# Designing a nanobody against a nuclear transport factor 2 family protein

The target is a nuclear transport factor 2 family protein from Actinomycetes.

Target sequence: MGVSEVHTLGRRFAHALADKDVPQLKQLLATDVDFRGLTPMKFWEAQDQDATIEIMLGTWFAPHENIDAILELNENDAVEDTAHVSYRFAITTPDGPHTAEQQAYYRTAGEQISYLRILCSGFRPVVD

Starting nanobody, numbered sequentially along the chain: EVQLVESGGGLVQAGGSLRLSCVASGITIGGKALAWYRQPPGNERDWVATIGRNAIFYADSVKGRFTVSRDNAKNTLYLQMNSLEPEDTATYYCWDLLRGIWGQGTLVTVSS

The two are predicted to dock like this:
Amino acid sequence: MGVSEVHTLGRRFAHALADKDVPQLKQLLATDVDFRGLTPMKFWEAQDQDATIEIMLGTWFAPHENIDAILELNENDAVEDTAHVSYRFAITTPDGPHTAEQQAYYRTAGEQISYLRILCSGFRPVVD
Amino acid sequence: EVQLVESGGGLVQAGGSLRLSCVASGITIGGKALAWYRQPPGNERDWVATIGRNAIFYADSVKGRFTVSRDNAKNTLYLQMNSLEPEDTATYYCWDLLRGIWGQGTLVTVSS
């Protein structure tokens, strides 16, 4: 039997991330969230919400990079206690337009994300 | 209360150098994402540089001329500006990512 009640946290997370909405991200992430991420060539780890947000918005989607739109947003059924959300962003960088896609698996505690694993495509340039 | 206070602005001739400071209180800045922005007269605020937990980024227009750094002991972010051009004339602001807090700004005027 699948549990699907957590998929709304995933959609809220994707939108908060796309909007770079730090207050909303602080509401969605547990203060002690267990975060790990994989971008091309690098692993990322954090054990609290501030460090997680610094990685996501200070380095991944940094202040000079604008997320212009969510191009795709999908949720698969949860696997027991582990939910899924994936999203693809249109991004404007100083080097021109890019696309990035992330696959996220998460677990929930008290209406917050307590466990978060993100695999990222990296920023891929949009070519004609 | 968290505050960011910029200083070091002033009038300088083209080709000159200037060092801006942003002193933080109410937070420690080590390991935190901070940025410099500038607002030219009559224009919108433009990004200049970011110093993050893992990386430092510069706008193309300032690469090679500007250097961002921090001194954790003084809880201060710096922007060293060399080879200044009239186009660098702006009010310069520092910004904290996690709290969304701006400093009050410091005016830099570069005369030709």

All structures and binding changes here are computer predictions, not laboratory measurements.

## CDR3 and the target's Leu57

Is the binder predicted to lose affinity with Gly31Tyr and Leu97Ser? Yes, a great deal compared with the starting design, which remains the template, the best design so far. The binder's Gly31, in CDR1, grazes the target's Glu54, and its Leu97, in CDR3, rests against the target's Leu57. The variant has no reliable pose. Serine gives up a hydrophobic contact and tyrosine adds bulk, so either replacement could be responsible.

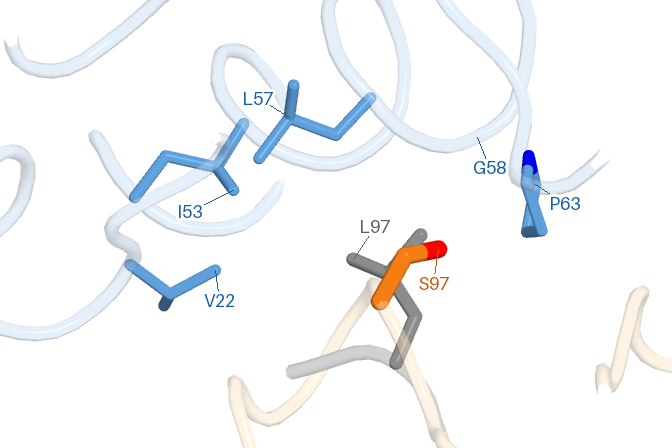
Leu97Ser near the target's Ile53, Leu57 and Pro63, with the old side chain gray, the new one orange and target residues blue. Dashes in these pictures mark polar contacts in a single prediction; the text counts only contacts that most of the models share.

How do Leu97Phe and Leu98Ala alter predicted recognition of the target? It worsens sharply, and both are dropped. Next to Leu97 in CDR3, Leu98 lies against Asp50, Ile53 and Glu54 on a target helix. The variant cannot be placed with confidence. Enlarging one leucine and shortening the other may spoil their joint fit, though this step cannot separate the effects.

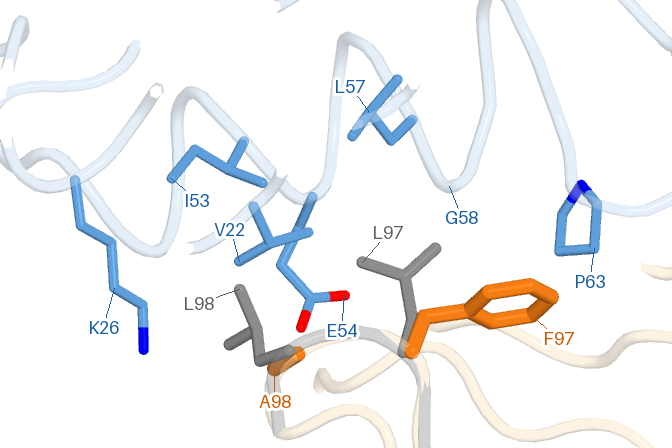
Leu97Phe and Leu98Ala laid onto the earlier design's pose, near the target's Ile53, Glu54 and Leu57.

Is the binder expected to be worse than the template after Leu97Met alone? Yes, far worse. The contact with the target's Leu57 gives way to an uncertain pose. Methionine is hydrophobic and similar in size to leucine, but unbranched and more flexible, which suggests that shape matters here as well as oiliness.

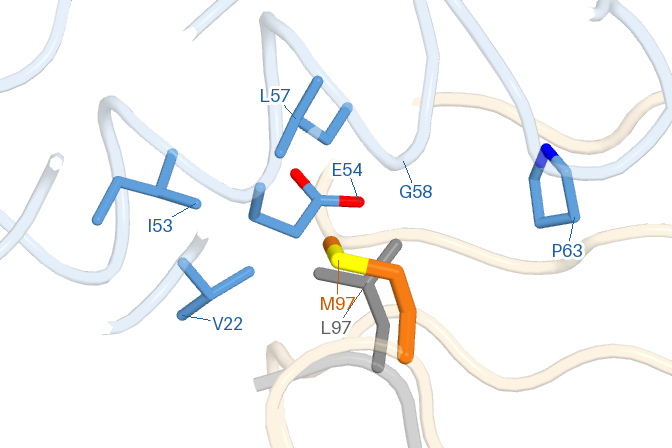
Leu97Met beside the target's Ile53, Glu54 and Leu57.

If the budget covers only predicted improvements, does Leu97Lys qualify? It doesn't; modelled binding falls steeply, and Leu97 stays. Again no dependable pose emerges. Like methionine, lysine lacks leucine's branched shape, and it also brings a charge that probably sits poorly against the target's nonpolar Leu57.

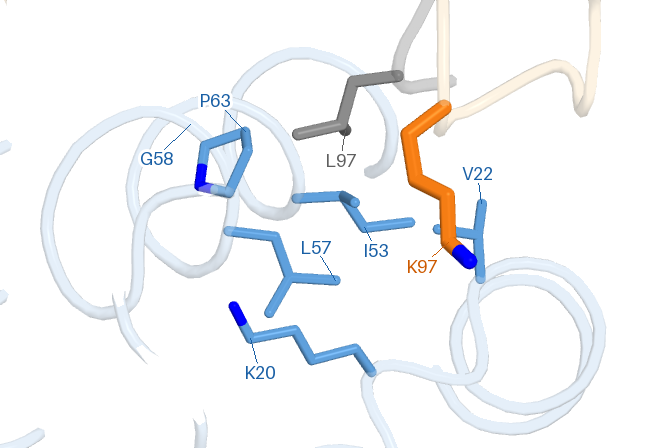
Leu97Lys laid onto the earlier design's pose, near the target's Val22, Ile53 and Leu57.

## Around the target's Pro63 and His64

Would Ala35Val be expected to raise or lower binding? Raise it, most likely, and this variant becomes the template. Ala35, in CDR1, has no lasting contact with the target, whereas valine reaches the loop residue Pro63. Its two extra methyl groups plausibly fill space beside the proline ring. Elsewhere, the binder's Trp95 loses its contact with Pro63 and the backbone of Leu98 gains a hydrogen bond to the target's Lys26, so a small shift in seating may contribute.

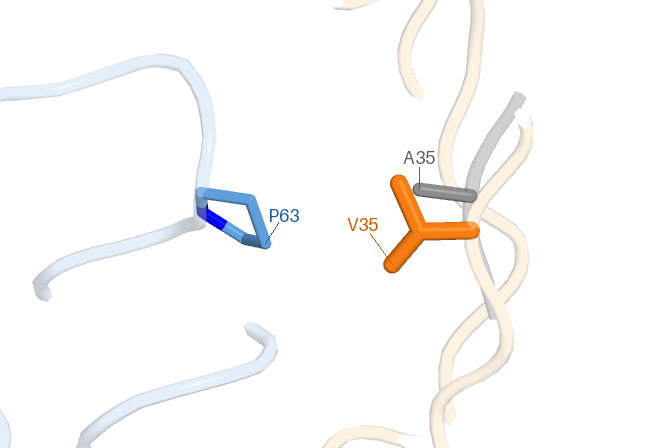
Ala35Val beside the target's Pro63.

Does the Thr50Asp variant lose predicted affinity? Yes, heavily, and it is set aside. The binder's Thr50, in CDR2, leans on the target's Pro63, while the aspartate variant finds no convincing pose. In this template, exchanging threonine's methyl group for a carboxylate may leave a charge beside the proline without adequate hydrogen bonds.

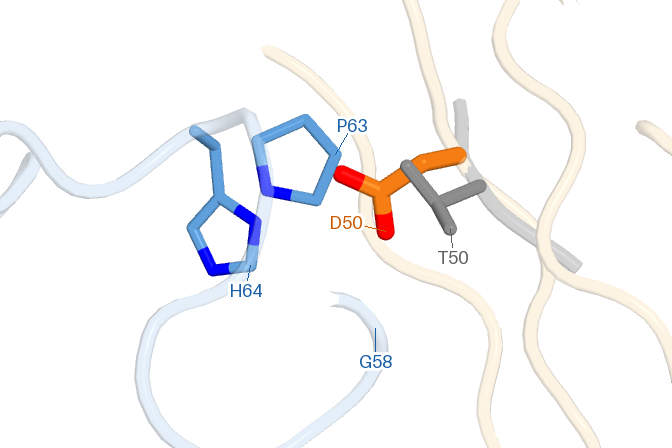
Thr50Asp near the target's Gly58, Pro63 and His64.

What do Gly31Tyr, Leu97Ser and Leu98Phe together do to modelled recognition? It becomes much worse than the template's. These binder positions touch the target's Glu54, Leu57 and nearby helical surface, with Leu98 also bonding to Lys26. The variant's placement is unreliable. The first two replacements have already fared badly as a pair, so the loss says little about phenylalanine itself.

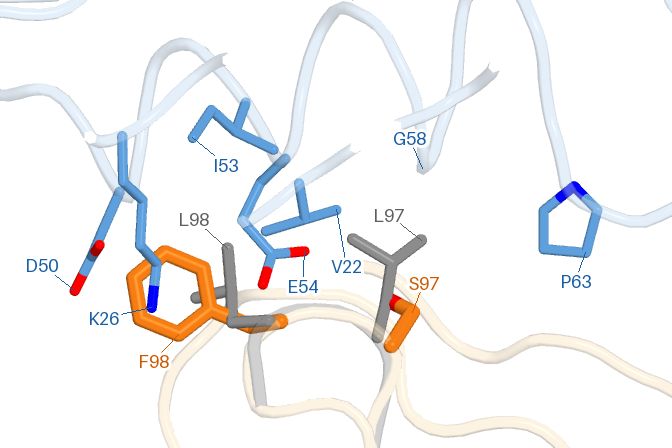
Leu98Phe and Leu97Ser laid onto the earlier design's pose, near the target's Lys26, Asp50, Ile53 and Glu54.

Does Phe57Leu make a worse binder than the template in the prediction? Yes, it binds worse, so phenylalanine stays. The binder's Phe57, in CDR2, sits against the target's His64, but leucine only brushes His64 and Ala62. The hydrogen bond from Leu98 to the target's Lys26 also disappears. A broad aromatic ring probably covers the histidine better than a smaller aliphatic side chain does.

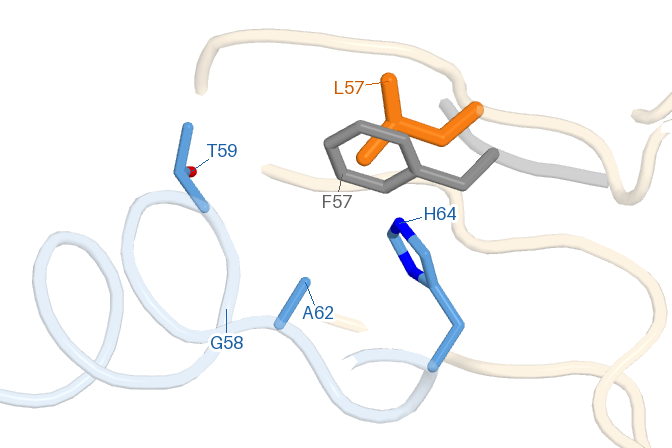
Phe57Leu near the target's Ala62 and His64.

On a budget reserved for predicted gains, do Ala33Thr and Asn54Glu qualify? They do; computed binding rises greatly, and both enter the template. In CDR1, Thr33 keeps alanine's backbone hydrogen bond to the target's Glu54, adds another hydrogen bond to that residue, and nestles against Gly58 and Pro63. Its hydroxyl and methyl groups suit this partly polar, partly nonpolar spot.

In CDR2, Asn54 lies on the target's Trp44, whereas the binder's new Glu54 forms a salt bridge with Lys42, on a target strand. Both replacements look useful, but their shares of the gain are unknown.

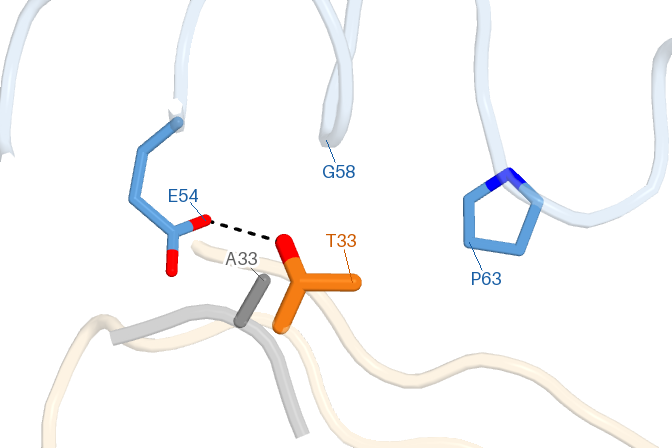
Ala33Thr beside the target's Glu54, Gly58 and Pro63.

## CDR3 and the target's helices

Relative to the template, should Val35Ala, Leu97Val and Leu98Phe raise or lower predicted binding? Lower it, most likely by a lot, and none is kept. Ala35 still touches the target's Pro63, and Val97 meets Ile53 and Glu54 as well as Leu57. Phe98, however, retains only the target's Asp50, losing Ile53, Glu54 and the bond to Lys26.

The binder's Thr33 and Tyr37 gain hydrogen bonds to the target's backbone, and Arg99 is no longer close to the like-charged Lys26, but the salt bridge to Lys42 is lost. The binder seems to settle differently, with new contacts that do not make up for the old ones.

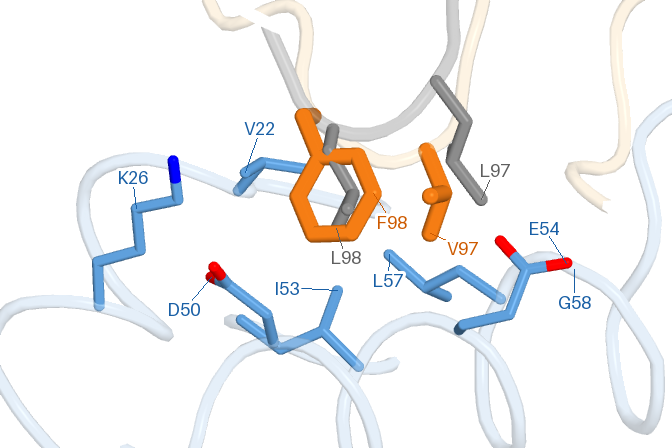
Leu98Phe and Leu97Val near the target's Asp50, Ile53, Glu54 and Leu57.

Is Gly100Gln expected to cost affinity? No, the variant gains predicted affinity and becomes the template. Gly100, in CDR3, makes no steady contact, while glutamine reaches Val22 on a target helix. The methylene groups of its side chain can lie against valine, probably extending the interface where glycine has nothing to offer.

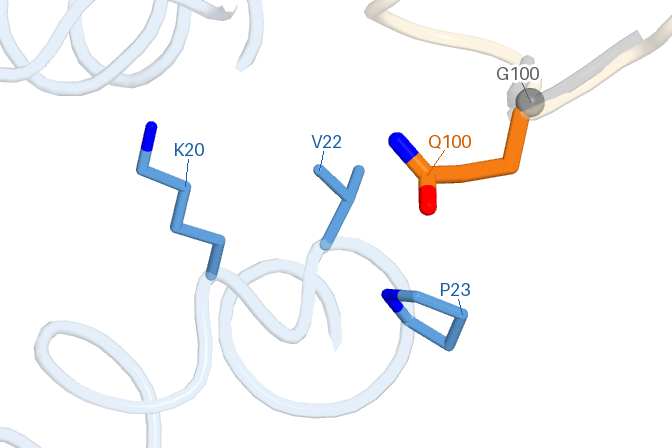
Gly100Gln near the target's Lys20, Val22 and Pro23.

How does Leu98Ala on its own change computed recognition? Recognition worsens, and the template keeps leucine. Leu98 covers the target's Asp50, Ile53 and Glu54 and bonds through its backbone to Lys26. Alanine loses that bond and only skims Val22, Lys26 and Glu54. A single methyl group appears too short to seat this part of the loop against the helix.

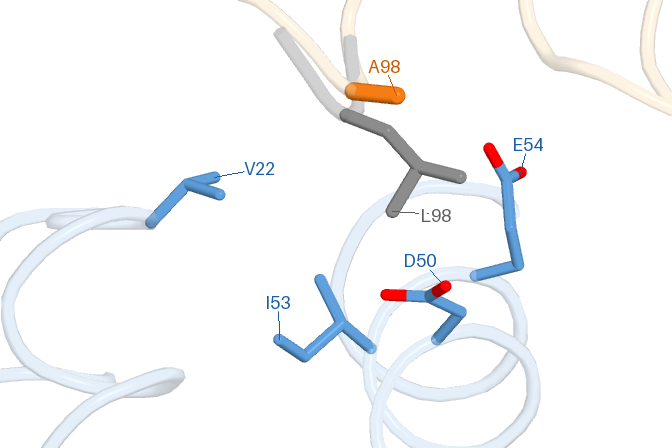
Leu98Ala near the target's Asp50, Ile53 and Glu54.

Is the binder predicted to be worse than the template after Arg53Ser and Leu98Phe? Yes, much worse, and both are discarded. Arg53, in CDR2, has no persistent contact in this template, and serine scarcely reaches the target's Thr59. Phe98 lies against the target's Lys26, Asp50 and Ile53, but loses Glu54 and the backbone hydrogen bond.

The binder's Trp47 and Glu54 pick up contacts with the target's Pro94 and Trp44, respectively, while its Asp60 comes near the like-charged target Asp95. A poorly fitting ring, repulsion or the missing arginine could each contribute.

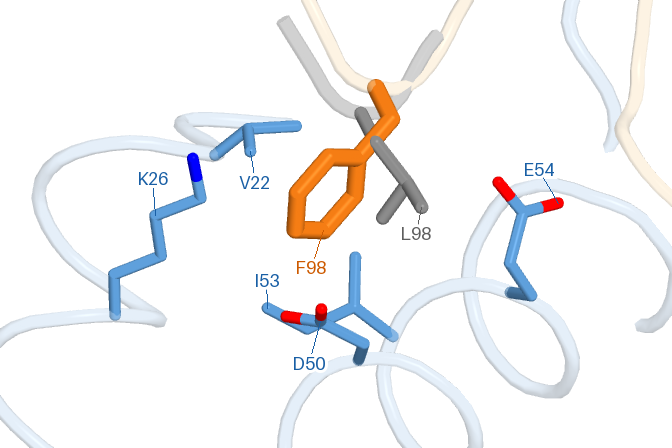
Leu98Phe near the target's Lys26, Asp50, Ile53 and Glu54.

With funds only for variants expected to bind better, do Thr33Arg and Leu98His make the cut? They don't; predicted binding drops sharply. The binder's Thr33 and Leu98 both engage the target's Glu54 in the template, and the variant has no trustworthy pose. Arginine could in principle pair with that glutamate, but may be too long for the space by Gly58 and Pro63. Histidine, meanwhile, puts a polar ring where leucine meets the target's Ile53.

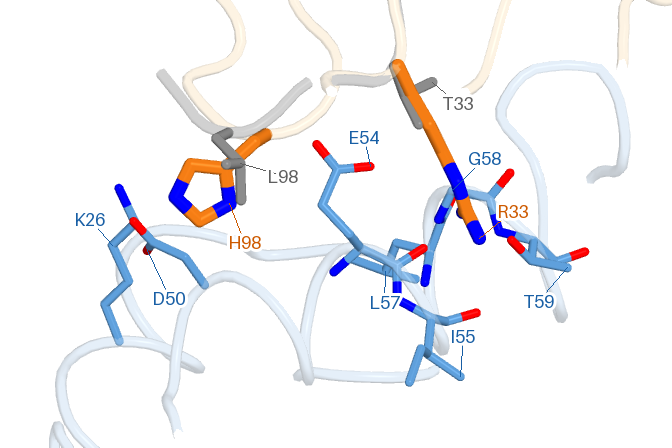
Thr33Arg and Leu98His laid onto the earlier design's pose, near the target's Asp50, Glu54 and Gly58.

Which way would Leu98Pro be expected to move binding? Down, most likely, so it is not adopted. Like alanine, proline makes only glancing contact with the target's Val22, Lys26 and Glu54, in place of leucine's packing and backbone bond. The binder's Gln100 gains a hydrogen bond to the backbone of the target's Lys20, evidently without compensating. The similar results suggest that the main cost is losing leucine's reach.

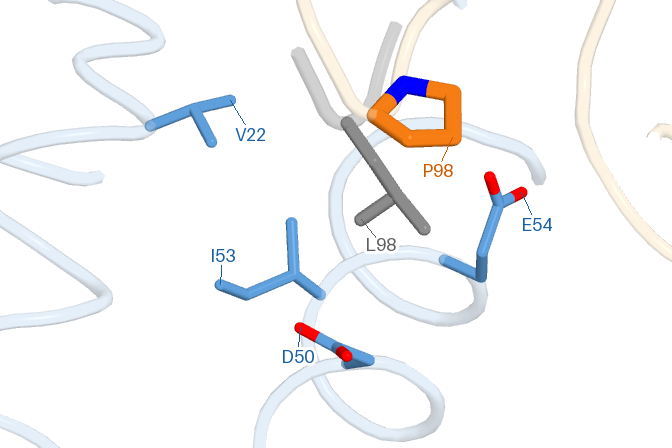
Leu98Pro near the target's Val22, Asp50, Ile53 and Glu54.

## Across the binder's loops

Does a variant with Lys32Arg, Leu97Tyr and Leu98Val lose modelled affinity? Yes, by a wide margin, and the template is unchanged. Lys32, in CDR1, only just touches the target's Glu54, and arginine preserves its charge. The other replacements put a large ring at the position facing the target's Leu57 and a shorter side chain at the one facing Ile53. With no credible pose, the cause is uncertain, although disturbing the leucines fits earlier steps.

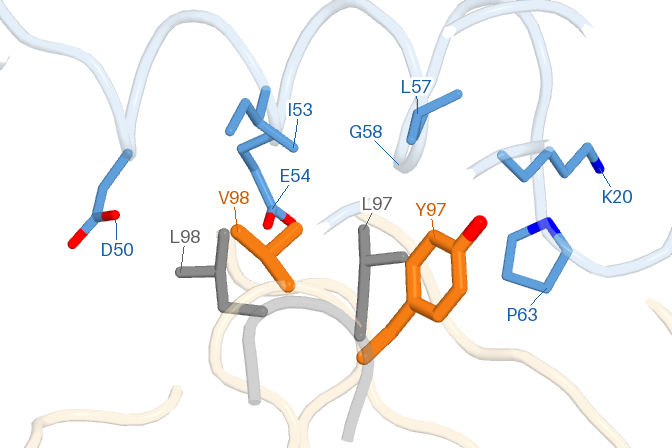
Leu97Tyr and Leu98Val laid onto the earlier design's pose, near the target's Ile53, Glu54 and Leu57.

How do Thr50Asp, Gly52Asn and Gln100Met affect predicted recognition? It improves, and all three join the template. The binder's Thr50 by now hydrogen-bonds to the target's His64, and aspartate bonds to both that histidine's side chain and its backbone. Also in CDR2, Asn52 rests on the target's Gly58 and bonds to its backbone, where Gly52 has no steady contact. Met100 keeps the target's Val22 and adds Pro23, a nonpolar pair suited to methionine. The binder's Glu54 also gains contact with the target's Trp44.

No single replacement can take the credit. Thr50Asp alone fares very badly in an earlier template, so its effect seems to depend on its surroundings, perhaps on whether the carboxylate can reach His64.

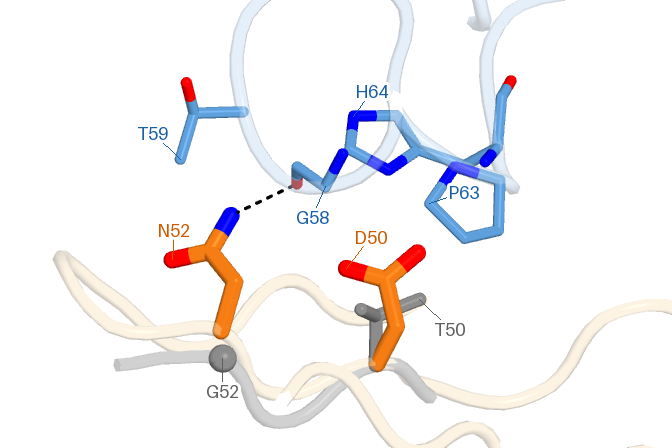
Thr50Asp and Gly52Asn near the target's Gly58, Pro63 and His64.

Do Thr33Asn, Asp50Asn and Leu98Phe leave a worse predicted binder than the template? Yes, a far worse one, and they are rejected. They alter three binder residues that hydrogen-bond to the target's Glu54, His64 and Lys26, respectively, and the resulting pose is too uncertain to interpret. Asparagine lacks threonine's methyl group and aspartate's charge, and phenylalanine is bulkier than leucine. Any of these differences could matter.

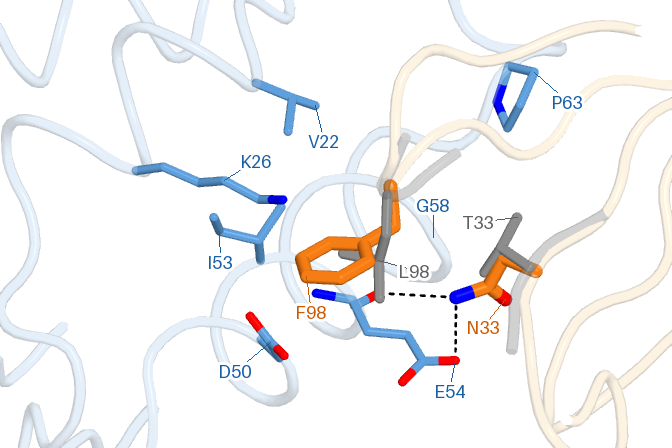
Leu98Phe and Thr33Asn near the target's Lys26, Ile53, Glu54 and Pro63.

## The interface as a whole

The best design carries Ala33Thr, Ala35Val, Thr50Asp, Gly52Asn, Asn54Glu and Gly100Met. It is predicted to bind far better than the starting nanobody, with a confidently modelled interface.

Its sequence: EVQLVESGGGLVQAGGSLRLSCVASGITIGGKTLVWYRQPPGNERDWVADINREAIFYADSVKGRFTVSRDNAKNTLYLQMNSLEPEDTATYYCWDLLRMIWGQGTLVTVSS

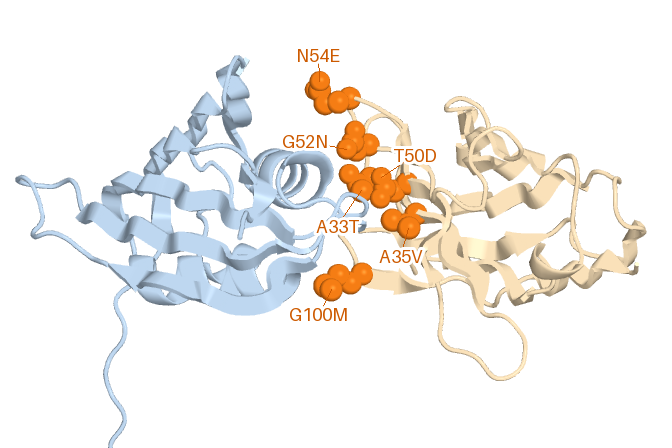
The whole final complex, with the target pale blue, the binder pale orange and side chains that differ from the start shown as orange spheres.

The predictions favor keeping the binder's Leu97 against the target's Leu57, and Leu98 against the target's Asp50, Ile53 and Glu54. Around the target's Pro63 and His64, they favor valine at binder position 35 and an aromatic ring at 57. A side chain at 100 long enough to reach the target's Val22 also helps.

The other favored choices come from combined replacements. These are a compact threonine at binder position 33 for the target's Glu54, a negative charge at 54 for Lys42, and hydrogen-bonding side chains at 50 and 52 for His64 and the backbone of Gly58.

The predictions argue against methionine or lysine at binder position 97, short side chains at 98, and aspartate at 50 without the supporting replacements. Rings at 97 and aromatic side chains at 98 appear only in much poorer variants, though always alongside other changes. Overall, this target appears to want the two CDR3 leucines left in place, with close packing and well-matched polar partners built around them.